Student: The target is an anti-sigma factor antagonist from Rhodospirillales, or possibly one domain of it.

Target sequence: MEKRGIQYRLADDGDHLTVALEGRLDFAAERQFQELLADLVVSRKRRVTFDLSGLSHIDSVGLGLLYIAREDLGKVNIALALLRPRETVLRMLELTETTKIFAITR

Starting antibody Fv: VH: QVQLQQWGAGLLKPSETLSLTCAVYGGSLSGYYWSWIRQPPGKGLEWIGEIAYDGSPLYNPSLKSRVTISVDTSKNQFSLKLSSVTAADTAVYYCAREEEIDITLVMDNWGQGTLVTVSS VL: DVVMTQSPLSLPVTPGEPASISCRSSQSLLFIDGIYLLDWYLQKPGQSPQLLIYLVSNRASGVPDRFSGSGSGTDFTLKISRVEAEDVGVYYCMQSTGLSVTFGQGTKVEIK

Predicted starting complex, target first:
């Protein structure tokens, strides 16, 4: 059974919104992720955190989506951080030096 | 109330593999990260690494080549293996539960500690 | 690696007096939006470590309000407003920036 796009859950804590991403961040996720990003841009949060612990895969399209999110949220002064990348996702972030660009922790 | 009980061989020869087990009582592995920390006699704490309940590990870079942390969900346990030990690996070894508070992981529950001595 | 340096390493105190412990990191512990990834642990004699303060200034459950944390950037402080006999032990700061964890060397607080 092939999973389509990504799934996500929101945890709203006042000034901070955590988005738990699940599944794959690749081309199939692009439309859904961009809809999410549009909502985040107008959220009036101080911080948005993407929890990557449920993400099983990310490719170059998915990395591009993360960079777009960083840029778009930055334009409206919403800080973006990444949490808890795992296994192949962590390796991809390290190999592309994305861990040096984003605020990130375990 | 969650309790962590740990055990394993306390005396090793150089080049052997350290092997410790931590059993979790009064709770489940699910939803948490599980870590190992060590403390050489009279010295401070050193984080060895952690593992998510689904088996996804993260290791201290200085130890990464020698460390394996594993989970056994059927036994509600997690374990540490440290290969090619030397006298420098003599320490009290602790297991701990890491709980998410806000955006950080904290070690909110610790095992009793196991002294492992590597003979010279 | 981020190096964590504590001072003093030994802190003899008289009960009822304040105590202050410094923790300095080799690089900023800033995560995001003014949040620094710096925690404090206490190891009482003969016991395993226990969480005391998380994210610079938040007391863990059950920690008395005589304990307070502060700091930013590379410089952090733990204060005990009135030391009690039960506060003896070794205090460790801990950083978790990036994808690794390191502790300070510890500060031993003891009754003089």
């Amino acid at each position: 059974m092939e999973k389509r796009g990504i799934q996500y859950r929101l945890a709203d804590d006042g000034d901070h919104l955590t988005v738990a991403l699940e599944g794959r961040l690749d081309f199939a996720a692009e439309r859904q992720f961009q809809e999410l990003l549009a909502d985040l841009v107008v959220s009036r949060k101080r911080r948005v955190t993407f929890d990557l612990s449920g993400l099983s895969h990310i490719d170059s399209v998915g990395l591009g989506l993360l960079y777009i999110a960083r840029e778009d949220l930055g334009k409206v002064n919403i800080a973006l951080a990444l949490l808890r990348p795992r296994e192949t996702v962590l390796r991809m972030l390290e190999l592309t030096e994305t861990t040096k660009i984003f605020a990130i922790t375990r | 109330q969650v309790q962590l009980q740990q055990w394993g061989a306390g005396l090793l020869k150089p080049s052997e593999t350290l092997s410790l087990t931590c059993a979790v009582y009064g709770g489940s592995l699910s939803g948490y990260y599980w870590s190992w920390i060590r403390q050489p006699p009279g010295k401070g704490l050193e984080w060895i690494g952690e593992i998510a309940y689904d088996g996804s590990p993260l290791y201290n870079p200085s130890l990464k080549s020698r460390v394996t942390i594993s989970v056994d969900t059927s036994k509600n346990q997690f374990s540490l293996k440290l290969s090619s030990v030397t006298a420098a690996d003599t320490a009290v070894y602790y297991c701990a539960r890491e709980e998410e508070i806000d955006i950080t992981l904290v070690m909110d529950n610790w095992g009793q500690g196991t002294l492992v001595t590597v003979s010279s | 690696d981020v190096v964590m340096t504590q001072s003093p390493l030994s802190l003899p105190v008289t009960p009822g007096e304040p105590a202050s412990i410094s923790c300095r990191s080799s690089q900023s512990l800033l995560f995001i939006d003014g949040i620094y990834l710096l925690d404090w642990y206490l190891q009482k004699p003969g016991q395993s470590p226990q969480l005391l303060i998380y994210l610079v200034s938040n007391r863990a459950s059950g920690v008395p309000d005589r304990f307070s944390g502060s700091g930013s950037g590379t410089d952090f402080t733990l204060k005990i407003s009135r030391v009690e006999a039960e506060d003896v032990g070794v205090y460790y700061c801990m950083q978790s920036t990036g994808l690794s964890v390191t502790f300070g060397q510890g500060t031993k607080v003891e009754i003089k």

All structures and binding changes here come from a model's predictions, not from lab measurements.

The first trial is E to D at VH position 98, numbering sequentially along each chain. What happens?

Tutor: It is predicted to be harmless. This CDR-H3 residue forms a salt bridge with target R106, and the shorter aspartate still reaches it. With nothing gained, the parent, our best design so far, stays unchanged.

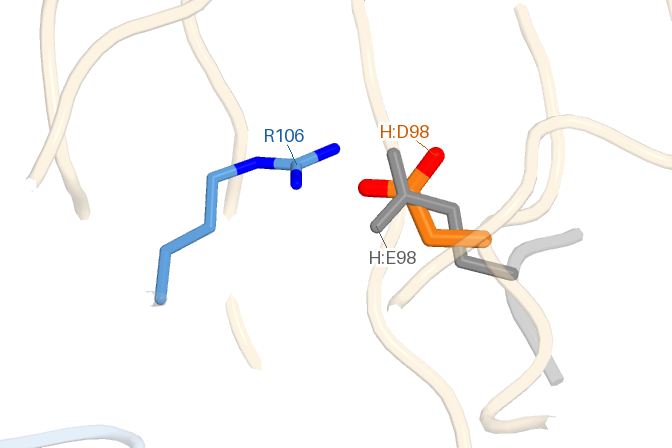
E to D at VH position 98 near target R106, with the old side chain gray, the new one orange and the target's residues blue. Dashes in these pictures mark polar contacts in a single prediction; some don't hold up in repeat predictions, and the text doesn't count them.

Student: What about D to Y at VL position 33?

Tutor: Predicted binding hardly changes, so it is not kept. In CDR-L1, D33 forms salt bridges with target R46 and R47. Tyrosine lies against both, with hydrogen bonds to R46 and the R47 backbone, which may make up for the lost charge.

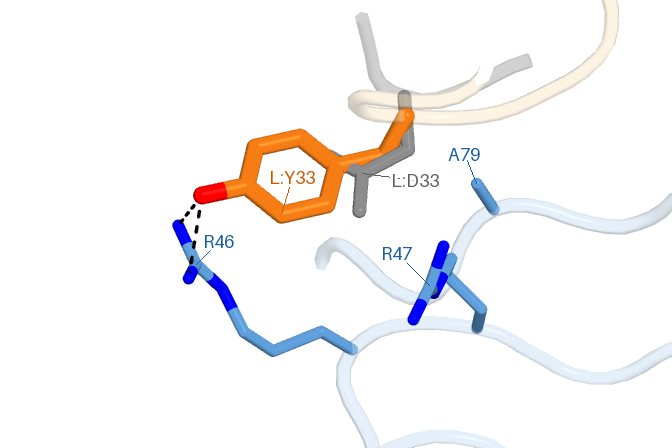
D to Y at VL position 33, with target R46, R47 and A79.

Student: And Y to M at VH position 33, with G to N at VL position 98?

Tutor: The pair is expected to neither help nor hurt, and the parent stands. VH Y33 in CDR-H1 rests against target R84, a contact methionine gives up. VL position 98 in CDR-L3 only grazes the target either way. Other contacts shift, but the tyrosine seems dispensable.

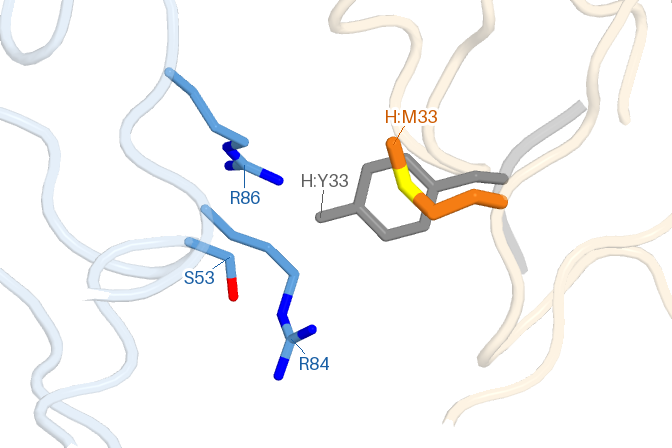
Y to M at VH position 33, with target S53, R84 and R86.

Student: Next come D to S at position 33 and S to R at position 96, both in VL.

Tutor: This design is predicted to bind more weakly and is dropped. Serine replaces the salt bridges to target R46 and R47 with hydrogen bonds. VL R96 in CDR-L3 keeps the backbone hydrogen bond to target T105 but puts a positive charge near target R106. I suspect repulsion, since VL position 33 has already tolerated losing its charge, though neither substitution is tested alone.

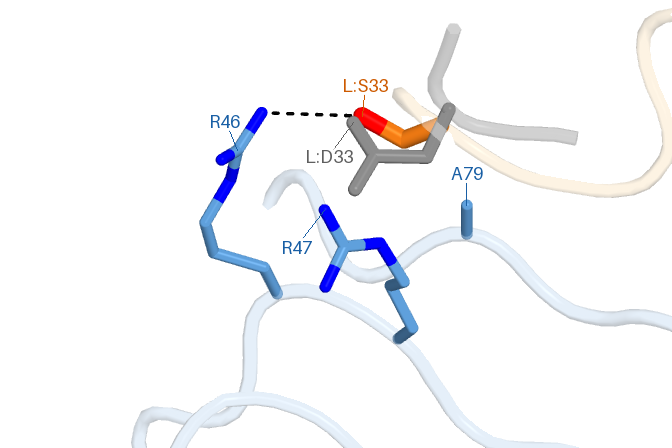
D to S at VL position 33, with target R46, R47 and A79.

Student: How about D to Q at VL position 33, with G to W at VL position 98?

Tutor: By the model, this is about as likely to bind as the parent, which remains. Glutamine trades the salt bridges for a backbone hydrogen bond to target R47, while tryptophan only skims target I104 and T105. Again, an acid at VL position 33 looks optional.

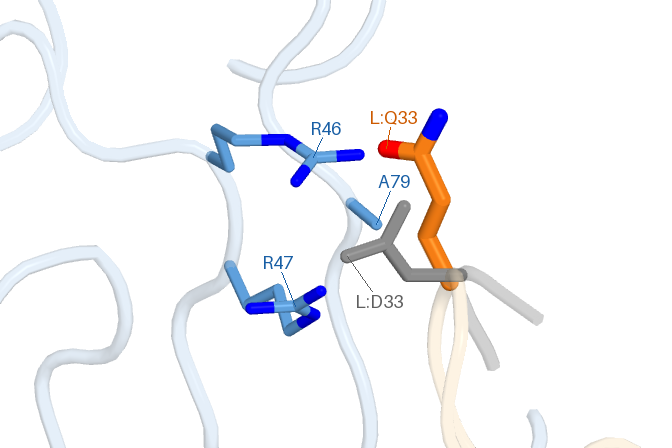
D to Q at VL position 33, with target R46, R47 and A79.

Student: What does L to E at VL position 99 do?

Tutor: It is predicted to be harmless, without displacing the parent. This CDR-L3 leucine touches target P85 and R106, whereas glutamate meets target L90, in a helix. One modest set of contacts apparently replaces another.

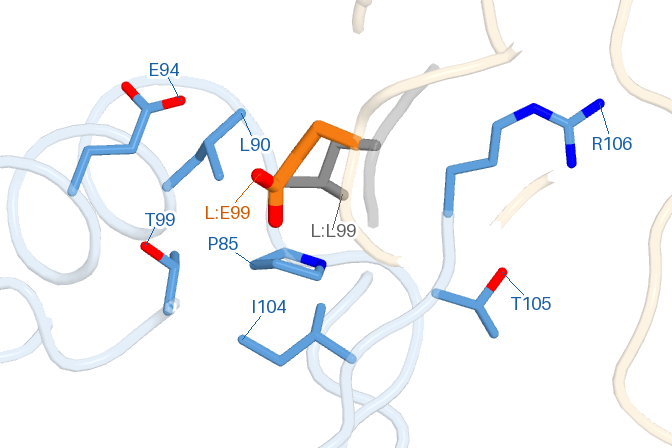
L to E at VL position 99, with target residues including P85, L90 and R106.

Student: Now L to E at VH position 58, with G to S at VL position 98?

Tutor: That is expected to hurt badly, so it is discarded. VH L58 in CDR-H2 lies against target R106. Glutamate forms no salt bridge there and merely brushes target L90, while the VL serine stays peripheral. VH Y33 also loses target R84. Since VL position 98 accepts larger residues, losing the leucine is the likelier cause, though it is not isolated.

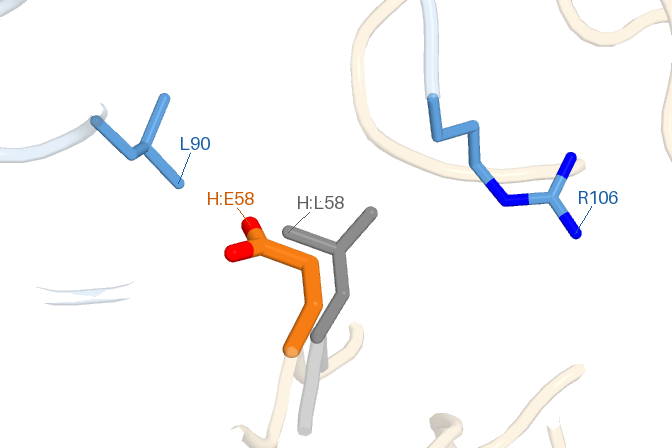
L to E at VH position 58, with target L90 and R106.

Student: What of L to E at VH position 105, with L to K at VL position 99?

Tutor: The design is far less likely to bind, by the model, and is set aside. In the parent, VH L105 in CDR-H3 contacts target R84 and R106, and VL L99 also touches R106. The variant cannot be placed reliably on the target, so there are no new contacts to read. Charging two nonpolar positions may be disruptive, but I cannot divide the blame.

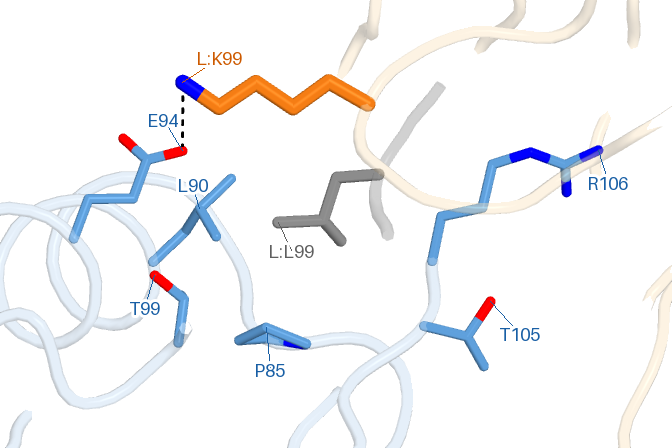
L to K at VL position 99, with target residues including P85, L90 and R106.

Student: And D to Y at VH position 54?

Tutor: Binding is predicted to stay about the same, and the parent is retained. This CDR-H2 aspartate forms a salt bridge with target R86, while tyrosine only grazes target S53. The bridge seems to contribute little, as is common when water competes for the charges.

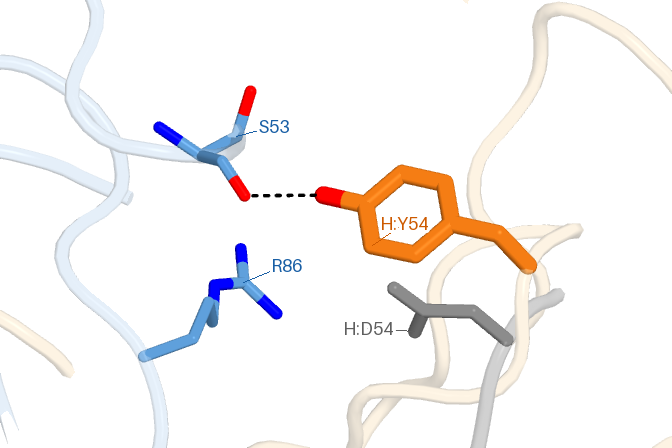
D to Y at VH position 54, with target S53 and R86.

Student: What happens with F to N at VL position 31?

Tutor: It is predicted to be very harmful and is rejected. VL F31 in CDR-L1 covers target A81 and L83, in a strand, along with A103, I104 and T105. Asparagine makes no lasting contact, and VL S96 loses its hydrogen bond to target T105. A small polar residue probably cannot cover this largely nonpolar patch.

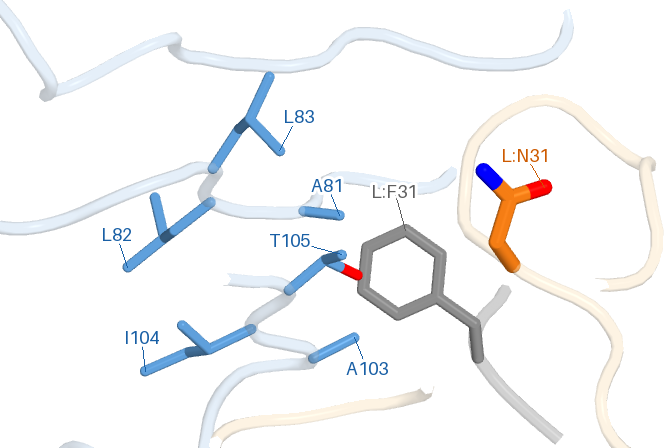
F to N at VL position 31, with target residues including A81, L83 and I104.

Student: How does L to F at VL position 99 fare?

Tutor: It is predicted to bind more tightly and becomes the parent. Phenylalanine keeps leucine's contacts with target P85 and R106 and also reaches target L90, T99, I104 and T105. The broad ring seems to fill a mostly nonpolar space better, outweighing the lost salt bridge between VL D33 and target R47.

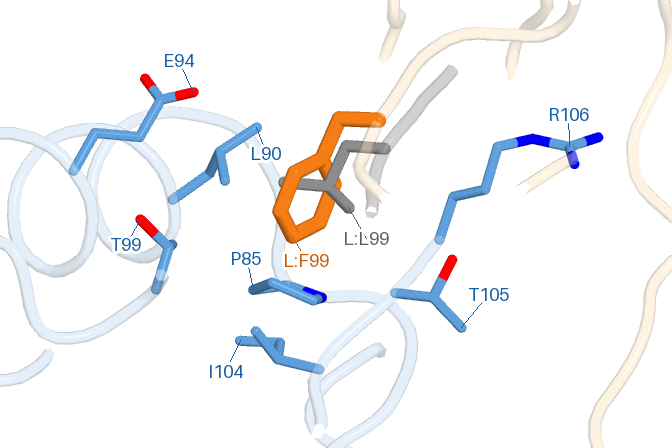
L to F at VL position 99, with target residues including P85, L90, T99 and I104.

Student: From that parent, what about G to Q at VL position 98?

Tutor: The substitution is predicted to be harmless but is not adopted. In this parent, the glycine makes backbone hydrogen bonds with target T105 and R106. Glutamine loses them, and VL V101 parts from R106. The contacts do not explain why this costs so little.

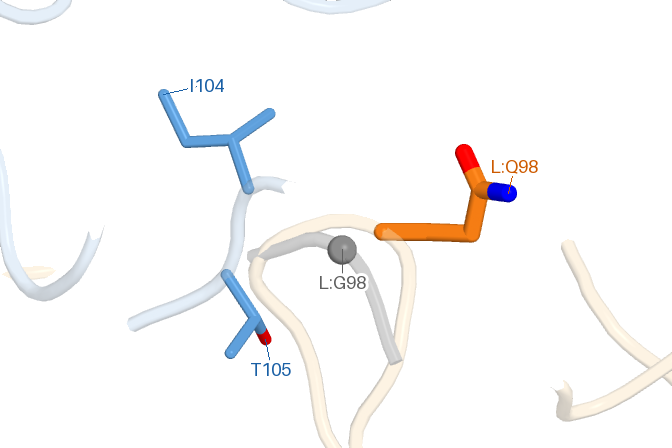
G to Q at VL position 98, with target I104 and T105.

Student: And F to W at VL position 99?

Tutor: Tryptophan is expected to hurt, so phenylalanine stays. It touches the same target residues, but VL G98 and V101 lose their contacts with target R106. The larger ring may crowd the loop. That is uncertain, because similar losses were tolerated in the previous trial.

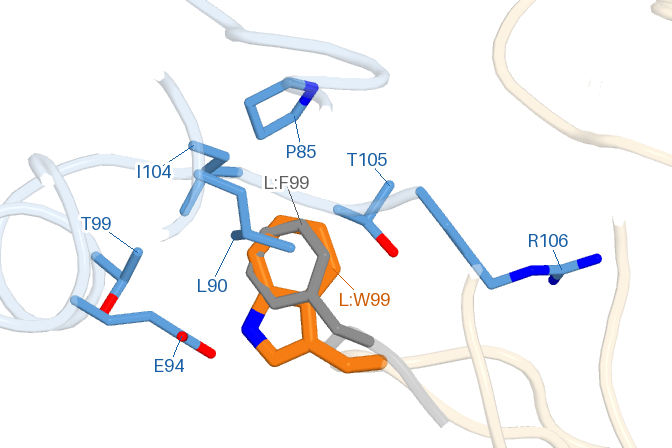
F to W at VL position 99, with target residues including P85, L90 and R106.

Student: Next are I to V at position 35 and F to L at position 99, both in VL.

Tutor: Weaker binding is predicted, and the parent holds. Either residue at position 35, in CDR-L1, only brushes target R47. Leucine at position 99 falls short of target T99 and T105. Undoing the earlier gain probably accounts for the result.

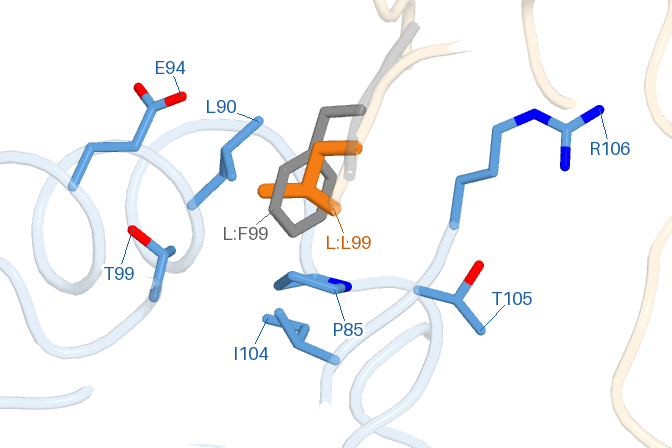
F to L at VL position 99, with target residues including L90, T99 and T105.

Student: What about E to Q at VH position 100, with V to D at VL position 101?

Tutor: Together they are predicted to be harmful and are not kept. In CDR-H3, glutamine removes a like-charge encounter with target D51 but also the salt bridge to target R84. In CDR-L3, aspartate swaps valine's packing against target R106 for a salt bridge. Backbone hydrogen bonds from VH I103 to R84 and VL G98 to R106 also disappear. Either substitution could be responsible.

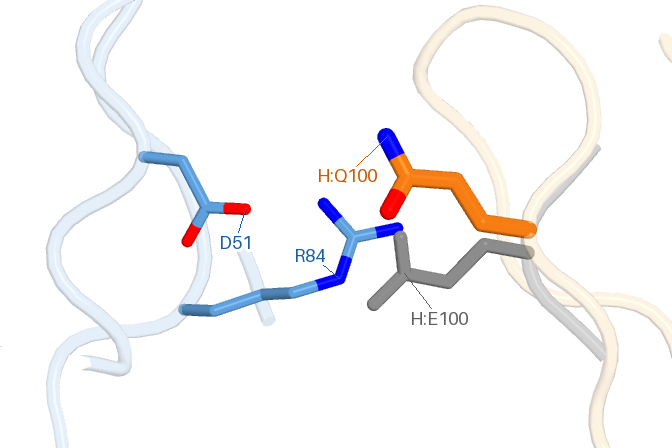
E to Q at VH position 100, with target D51 and R84.

Student: And L to F at VH position 105?

Tutor: It is predicted to bind much more weakly, so leucine remains. Leucine touches both target R84 and R106, while phenylalanine keeps only R84. VH E100 also stops packing against R84, and VH S56 leaves target E87. The ring is probably the wrong size or shape for this spot.

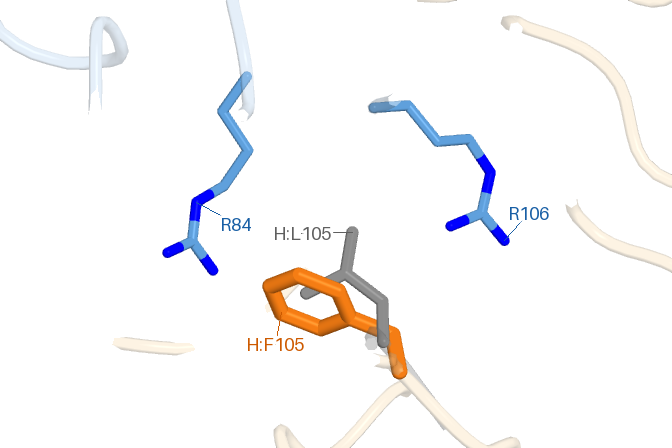
L to F at VH position 105, with target R84 and R106.

Student: What does L to S at VL position 37 do?

Tutor: No real effect is expected, and the parent is unchanged. This CDR-L1 leucine touches target T105 and serine does not, which suggests the contact matters little.

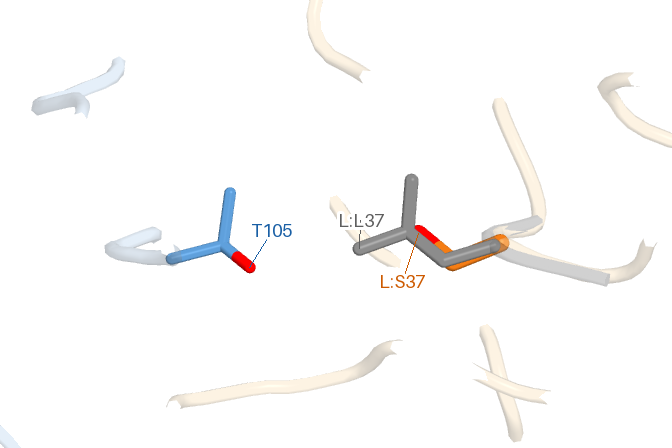
L to S at VL position 37, with target T105.

Student: How about D to F at VH position 102, with F to L at VL position 31?

Tutor: The pair is predicted to be helpful and becomes the parent. In CDR-H3, VH position 102 exchanges a salt bridge with target R47 for ring contact with target H16, and VH I103 gains target H16 and T49. VL L31 loses target L83 but, unlike asparagine, still covers A81, A103, I104 and T105. Added packing against the target's strands may explain the gain, but neither substitution can be credited alone.

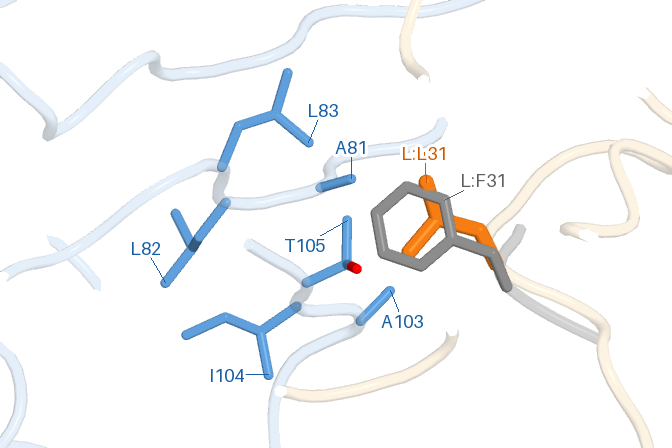
F to L at VL position 31, with target residues including A81, L83 and I104.

Student: Which design is best overall?

Tutor: This latest parent, which is far more likely to bind than the start, by the model, and has a confidently predicted interface. It carries D to F at VH position 102, F to L at VL position 31 and L to F at VL position 99.

Final sequences: VH: QVQLQQWGAGLLKPSETLSLTCAVYGGSLSGYYWSWIRQPPGKGLEWIGEIAYDGSPLYNPSLKSRVTISVDTSKNQFSLKLSSVTAADTAVYYCAREEEIFITLVMDNWGQGTLVTVSS VL: DVVMTQSPLSLPVTPGEPASISCRSSQSLLLIDGIYLLDWYLQKPGQSPQLLIYLVSNRASGVPDRFSGSGSGTDFTLKISRVEAEDVGVYYCMQSTGFSVTFGQGTKVEIK

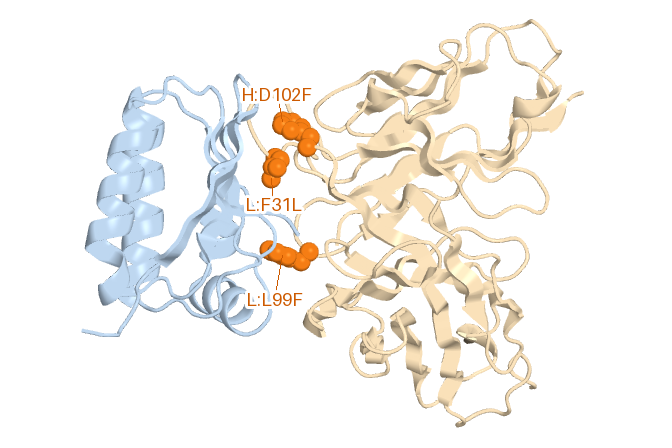
The final complex, with the target pale blue, the binder pale orange and the side chains that differ from the start as orange spheres.

Student: So what does this target want from a binder?

Tutor: The predictions favor nonpolar side chains of the right size. VL position 99 does best with phenylalanine, against target P85, L90 and I104. VL position 31 needs a hydrophobic residue over target A81, A103 and I104. Leucine suits VH position 105, by target R84 and R106, and probably VH position 58. Phenylalanine at VH position 102 is favored in combination with VL L31.

Acids at VH positions 50 and 98 pair with target R106, and VH E100 with R84. These seem sensible to keep, although their individual worth is unsettled. VH positions 33 and 54 and VL positions 33, 37 and 98 tolerate change.

The predictions argue against asparagine at VL position 31 and against oversized rings, namely tryptophan at VL position 99 and phenylalanine at VH position 105. More tentatively, they discourage positive charge near target R106, and replacing the nonpolar residues at VH positions 58 and 105 or VL position 101 with acids just because an arginine is nearby.